# Design review: a minibinder against Helicobacter pylori ribosomal protein bL25

Target, large ribosomal subunit protein bL25: MLEGVIRESITKANAKALKKDGYLIANVYGKGVENVNGAFKLNPFIKYLKEKKHLIFPVKLGDKTFEVVVQEYQKNPVTNELIHVDLLAVTKGVKSKFKVPVKHQGTPVGLKNKGILMLSKKRISVECAPEHLPDHYLVDVTPLDVNESILVRDLEKHENVKILDHDSIAVIGVIKAK

Starting binder, 76 residues: GDDDDDEEVPFESIPPAVRRLFWQLGMPAVDPGGEEVEPDTMTRREIRRNARELLELIPDDEDNRELREALRRLLQ

Here is the predicted structure of the unmutated complex.
């Protein structure tokens, strides 16, 4: 479980000092949750994100534990280091809006016809309670030839999960390379 | 060779045409939100594996000669 510290000061000077000391600035918020201004050691945080299996994960700040998703983040444009995360806290039974990543599987048959894969929509907007949130939408691209696409309507249906994106939006397809 | 399999190579140093195909092989990194993104580096082991797979998939014809030569250089 990731453990962080609560910030007693939210000044720019405090944030700069924490980032210099290898900390990632984090804000925890959500329905029925009092906002928490925190920080985590950057390297353990990055390692945890790479190793976790689920979109929702637990964090501890002070004496409280939260179930969170990474809703937004910022990176330093020069160093490409993660500098800030917005963590949306969730509560069992309480519906929230999430963005669920798309993952592709397979190598498209269109590759043999000079096709390249085009990921048009990297996340799917959904509304559901956290206990029903899928960790990703897995899309098998193997059957796709040039000019073929998988649409939002083609995604796996999950019970108690409402997809908010329009059915006809393309998620991933194969286009002809020049 | 095989002695450098664990060497990390900057992804930007890989030829652009090859980079796009490596992305398609389903070996992407993920960002903090779980989205597939280009990795910062790849190991030479990963590069060789992907290059070998692409050489099996891409037709051996004149249209693909330069791409296949670039892939062969990555196997070295």
């Amino acid at each position: 479980m990731l453990e962080g510290v609560i910030r007693e000061s939210i000044t720019k000077a405090n944030a700069k000092a924490l980032k210099k000391d290898g900390y990632l600035i984090a804000n925890v918020y959500g329905k029925g949750v009092e906002n928490v201004n925190g920080a985590f050691k950057l390297n353990p945080f990055i390692k945890y994100l790479k190793e976790k299996k689920h979109l929702i994960f637990p964090v501890k700040l002070g004496d409280k534990t939260f179930e969170v998703v990474v809703q937004e983040y910022q990176k330093n444009p020069v160093t490409n280091e993660l500098i800030h995360v917005d963590l949306l806290a969730v509560t069992k039974g309480v519906k929230s809006k999430f963005k669920v990543p798309v993952k592709h599987q397979g190598t498209p048959v269109g590759l043999k016809n000079k096709g390249i894969l085009m990921l048009s929509k990297k996340r799917i907007s959904v509304e559901c309670a956290p206990e029903h949130l899928p960790d990703h939408y897995l899309v098998d691209v193997t059957p796709l030839d040039v000019n073929e696409s998988i649409l939002v309507r083609d995604l796996e249906k999950h019970e108690n999960v409402k997809i908010l994106d329009h059915d006809s939006i393309a998620v991933i397809g194969v286009i002809k390379a020049k | 060779g095989d002695d450098d399999d664990d060497e990390e190579v900057p992804f930007e140093s890989i030829p652009p045409a090859v980079r796009r195909l490596f992305w398609q092989l389903g070996m992407p990194a993920v960002d903090p939100g779980g989205e597939e993104v280009e990795p910062d580096t790849m190991t030479r082991r990963e590069i060789r594996r992907n290059a070998r797979e692409l050489l099996e998939l891409i037709p051996d014809d004149e249209d693909n000669r330069e791409l296949r030569e670039a892939l062969r250089r990555l196997l070295q």

The site spanned strand residues such as Y73, H104, I116, L117 and R123, helical residues such as L49 and L111, and loop residues such as L82, K114 and K122. The starting binder met it with helix 1, helix 2 and the loops following each. Binding was never measured, and every structure and effect described here is a computed prediction.

Each design carried one mutation and was compared with the reference, the best design up to that point. Mutated positions belong to the binder, and the residues they contact belong to the target.

Design 1. G26->Y was predicted to impair binding severely. The loop glycine had only grazed the target's H104, and with tyrosine in its place the binder could not be positioned reliably. The loop may need glycine's small size or its unusual backbone freedom.

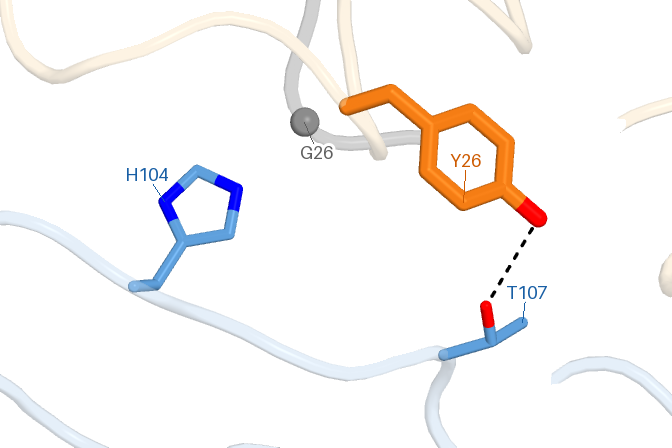
G26->Y near target H104 and T107, with the old side chain gray, the new one orange and target residues blue. Only one of the repeated predictions is pictured each time, with dashes for its possible hydrogen bonds; a bond that most other predictions lack is treated as absent in the text.

Design 2. D63->E ranked level with the reference and was not kept. Both acids lay against the target's K114 from this loop position and formed a salt bridge with it, so the extra carbon changed little. A new backbone hydrogen bond from binder G34 to target K103 brought no evident benefit.

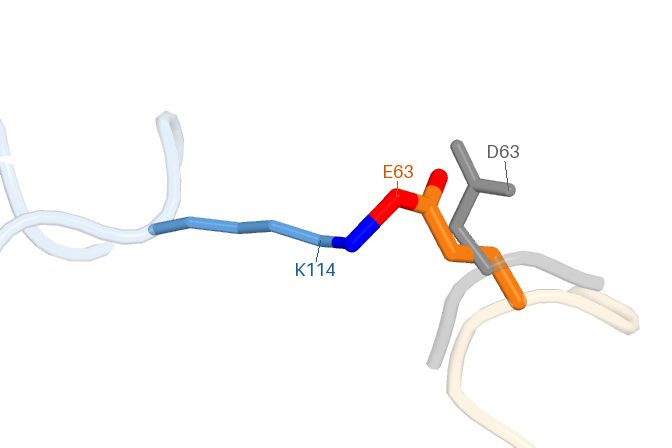
D63->E beside target K114.

Design 3. For P32->H the predicted effect was strongly negative. The loop proline had nestled against the target's L49, Y73 and L82, whereas the histidine variant gave no trustworthy complex. A larger, more polar ring probably suits this hydrophobic patch poorly, and the loop also lost proline's rigidity.

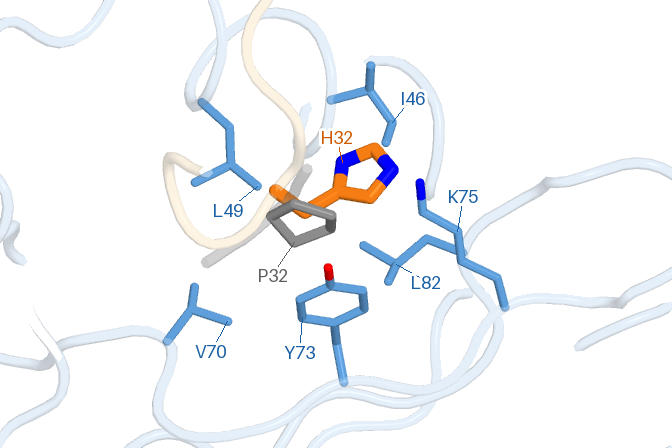
P32->H with target I46, L49, V70, Y73, K75 and L82.

Design 4. D63->N left predicted binding essentially unchanged and was set aside. The neutral amide gave up the salt bridge and only brushed the target's K114. This suggests that the charge pair contributed little, as is common where water competes for both partners.

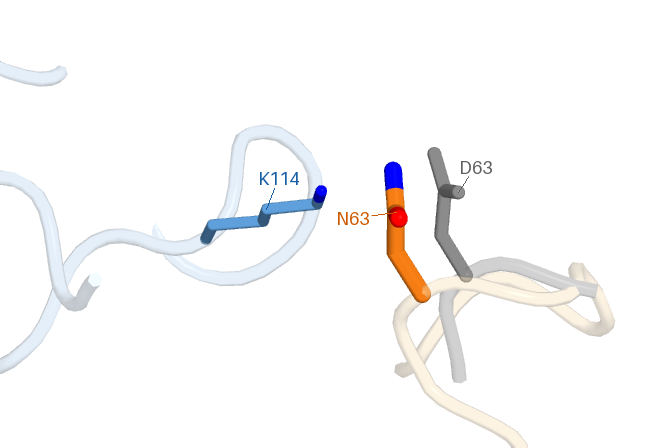
D63->N next to target K114.

Design 5. Q24->I ranked far higher and became the reference. In helix 1, glutamine had contacted the target's I116 and L117 and hydrogen-bonded through its backbone to H104. Isoleucine kept that bond and the L117 contact, and traded I116 for T107, P108 and L111. A branched hydrocarbon probably fits this largely nonpolar surface better than an amide. Elsewhere, binder R20 took up I116, P32 reached V70 and E35 added a salt bridge to K122, while E36 lost its hydrogen bonds to H104.

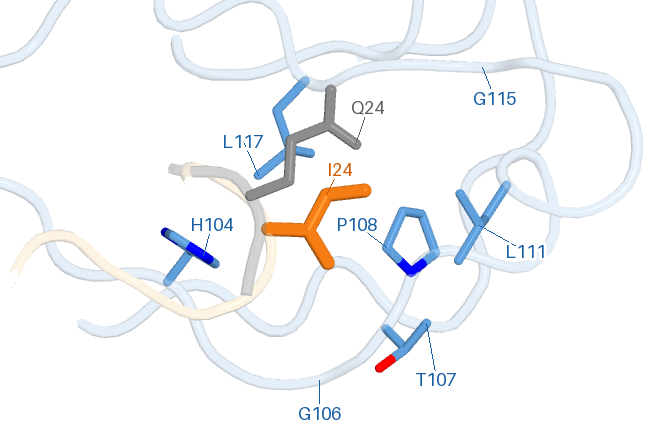
Q24->I among target H104, T107, P108, L111 and L117.

Design 6. E35->D was predicted to impair binding. From its loop, glutamate had formed salt bridges with both K122 and R123 of the target, but aspartate held only R123. The charge was the same, so the shorter reach is the likely cause. Binder D63 also lost a backbone hydrogen bond to K114.

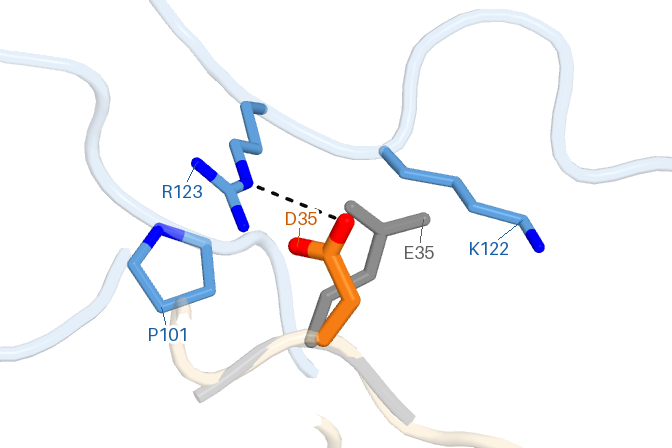
E35->D with target P101, K122 and R123.

Design 7. G26->A ranked far lower. Alanine made no lasting contact with the target, and three contacts vanished elsewhere: binder P32 with V70, E35's salt bridge with K122, and I58 with L111. That a methyl group was so costly, as tyrosine had been, suggests a backbone shape or tight space that only glycine accommodates.

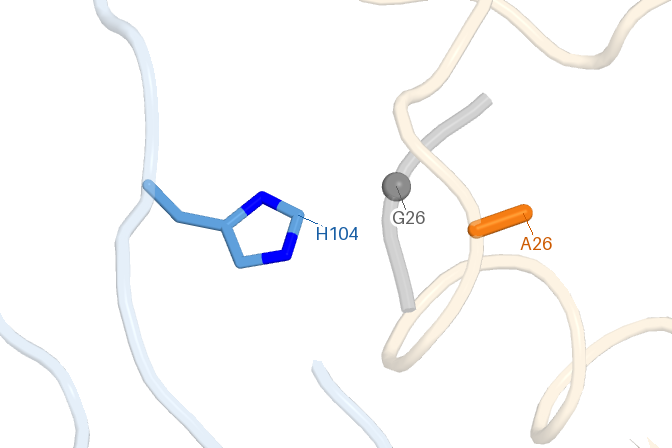
G26->A near target H104.

Design 8. The predicted effect of L57->Q was negative. In helix 2, leucine had rested on the target's T107 and L111. Glutamine stayed on T107 and hydrogen-bonded to it but let go of L111, and the polar bond apparently could not replace the hydrophobic contact. Binder I24 also lost L111, and D40 lost a hydrogen bond to N80.

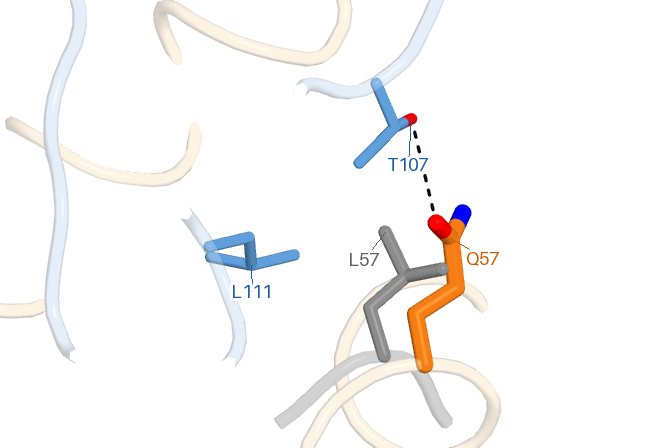
L57->Q facing target T107 and L111.

Design 9. E35->K was predicted to impair binding heavily, and no dependable binding arrangement emerged. The mutation put a positive charge where glutamate had paired with the target's K122 and R123, presumably turning attraction into repulsion.

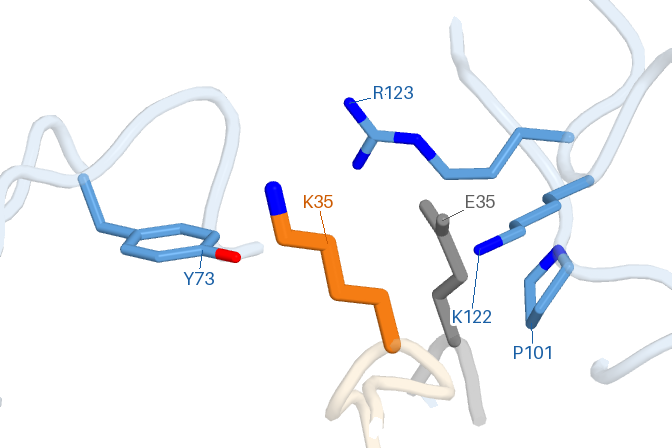
E35->K laid onto the reference pose, with target Y73, P101, K122 and R123.

Design 10. E35->V ranked far below the reference, and the binder's placement was again uncertain. Valine is short and uncharged and can form neither salt bridge. Repulsion was therefore not needed for a large loss, and the series at this position points to a need for an acid with sufficient reach.

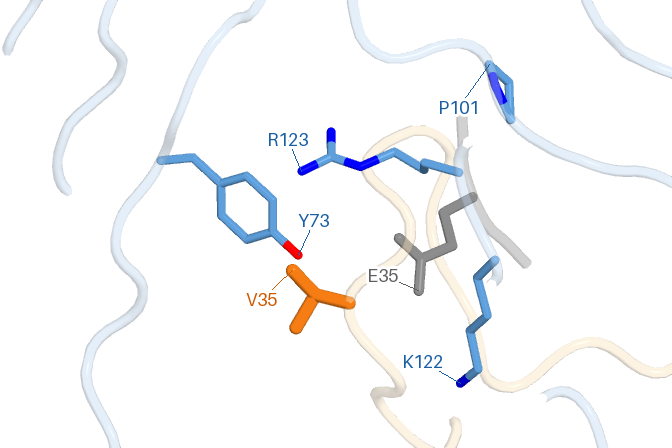
E35->V superimposed on the reference pose, near target Y73, P101, K122 and R123.

Design 11. D63->E, now on the I24 background, had a neutral predicted effect and was not kept. In this reference, aspartate was linked to the target's K114 by a backbone hydrogen bond, while glutamate simply leaned against that lysine. The exact form of this contact seemed to matter little.

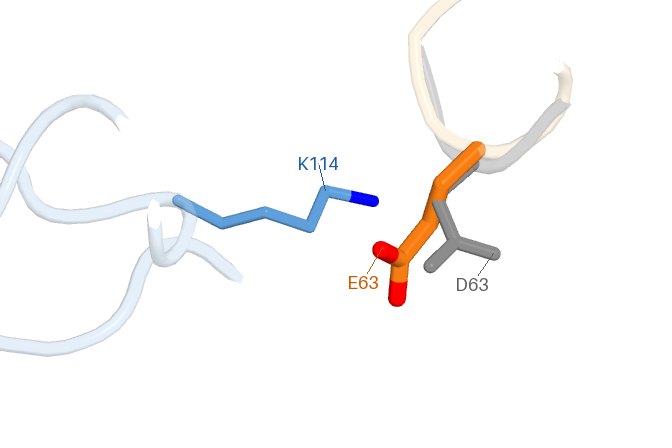
D63->E on the I24 background, beside target K114.

Design 12. L57->S ranked lower. Serine lost leucine's contact with the target's T107 and scarcely reached L111, probably leaving that nonpolar surface poorly covered. Binder I24 lost L111 too. In the binder's loop, E35 exchanged its K122 salt bridge for contact and a hydrogen bond with Y73, and D31 paired with K75, without making up the deficit.

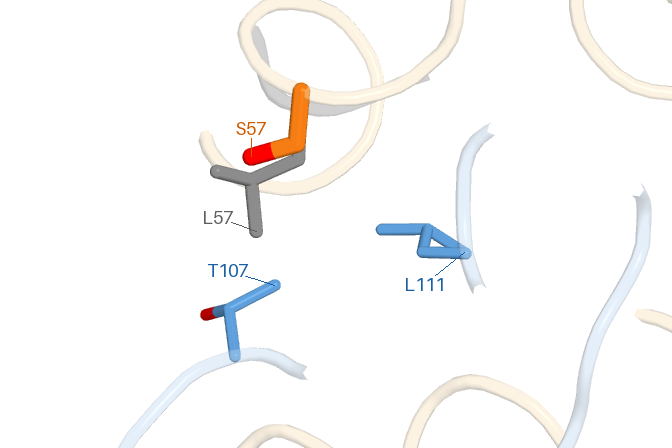
L57->S with target T107 and L111.

Design 13. W23->Y was predicted to impair binding. Both residues at this helix 1 position made a backbone hydrogen bond to the target's H104 and lay against L119, so the contacts do not explain the drop. Tryptophan's larger ring may cover the leucine more fully or support the binder's own fold.

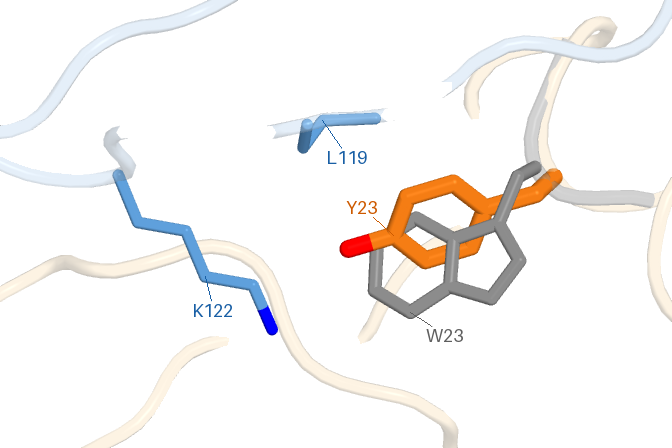
W23->Y near target L119 and K122.

Design 14. For L57->R the predicted effect was negative. Like glutamine, arginine touched and hydrogen-bonded to the target's T107 but left L111. Binder I24 lost L111, P32 lost V70, and D31 and E35 changed partners as in design 12. Three polar replacements of different sizes had now fallen short, which argues for a hydrophobic side chain here.

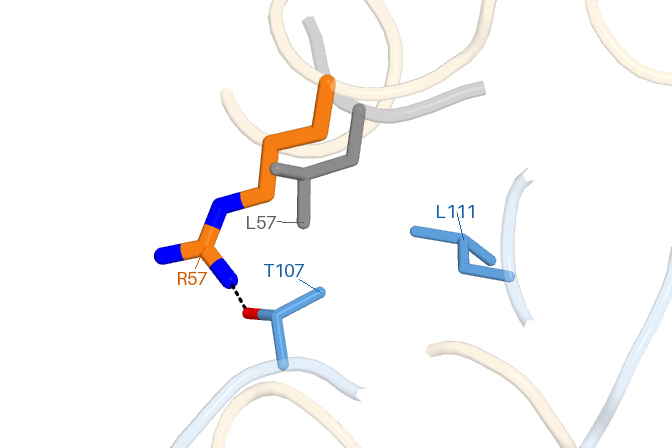
L57->R opposite target T107 and L111.

Design 15. I24->S ranked below the reference. Serine stayed against the target's L117 and hydrogen-bonded to its backbone, but gave up T107, P108 and L111. The backbone bonds from positions 23 and 24 to H104 both disappeared, and the loop contacts rearranged as in design 14. With the glutamine comparison, this suggests that nonpolar bulk is what serves position 24.

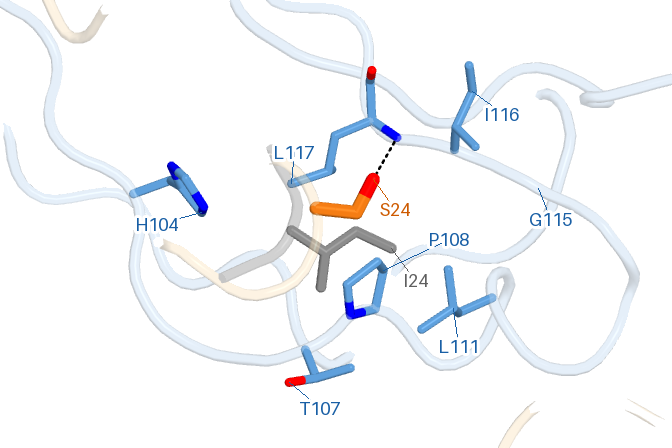
I24->S with target H104, T107, P108, L111, I116 and L117.

Design 16. D31->F had a strongly negative predicted effect. The loop aspartate had sat against the target's Y73 and hydrogen-bonded to it, whereas phenylalanine merely skimmed L49 and the binder shifted on the target. Binder E35 gained a hydrogen bond to Y73 but lost both salt bridges, and P32 left V70. The small polar side chain probably helped hold the loop in register.

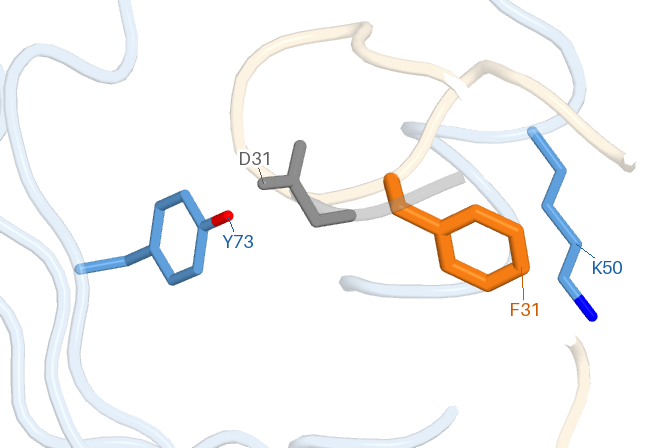
D31->F near target K50 and Y73.

Design 17. R20->V ranked about the same as the reference, which was retained. Arginine and valine both touched the target's I116 from helix 1, suggesting that the charge was dispensable. Binder I24 lost P108 and L111 at no clear cost, a caution against explaining an outcome by any one lost contact.

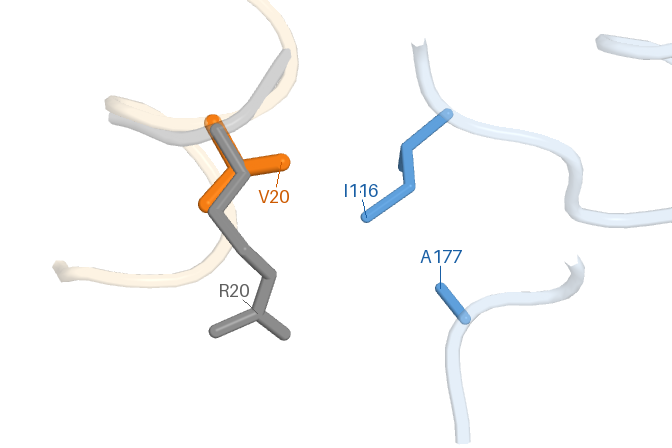
R20->V with target I116 and A177.

Design 18. G33->M was predicted to improve binding and became the reference. The loop glycine had been only marginally in touch with the target's L55, V70, P101 and R123. Methionine settled against V70, Q71, Y73, K99 and R123, although binder I24 lost L111. Its flexible, nonpolar chain probably filled vacant space over the strands, where even lysine and arginine offer hydrocarbon stems to lie against.

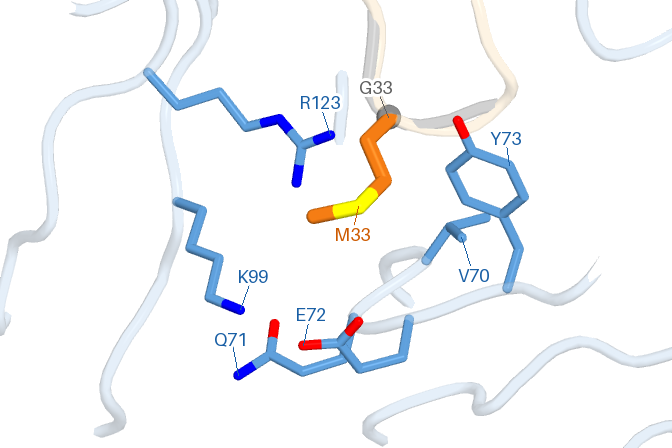
G33->M among target V70, Q71, E72, Y73, K99 and R123.

Design 18 was the best overall. It carried Q24->I + G33->M and ranked far higher than the starting binder, with a confidently predicted interface.

Final binder: GDDDDDEEVPFESIPPAVRRLFWILGMPAVDPMGEEVEPDTMTRREIRRNARELLELIPDDEDNRELREALRRLLQ

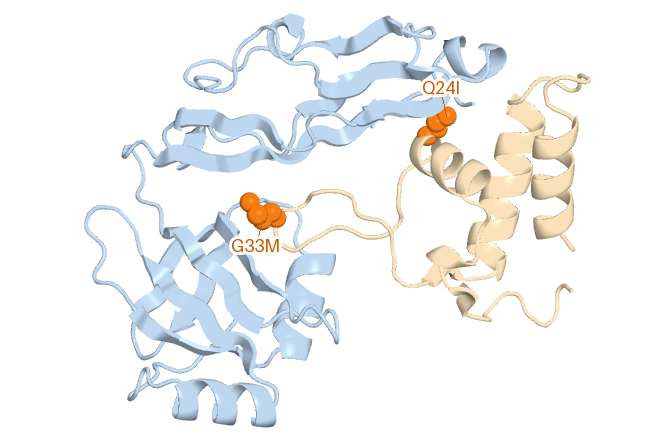
The whole final complex, with the target pale blue, the binder pale orange and the side chains that differ from the start as orange spheres.

The predictions favor a binder that covers two regions of this target. In the first, the helices supply hydrophobic side chains: isoleucine at 24 against the target's T107, P108 and L117, leucine at 57 against T107 and L111, and tryptophan at 23 against L119. Backbone hydrogen bonds from positions 23 and 24 hold the target's H104, and position 26 is best left as glycine.

In the second region, the binder's loop mixes nonpolar and acidic residues. Proline at 32 meets the target's L49, Y73 and L82, and methionine at 33 lies across V70, Q71, Y73, K99 and R123. Aspartate at 31 hydrogen-bonds to Y73 and, in the final design, also pairs with R123, while glutamate at 35 is long enough to bridge K122 and R123. Positions 20 and 63 tolerated the replacements tried.

The predictions weigh against polar residues at 24 or 57, any side chain at 26, tyrosine at 23, phenylalanine at 31 and histidine at 32, and against shortening, removing or reversing the acid at 35.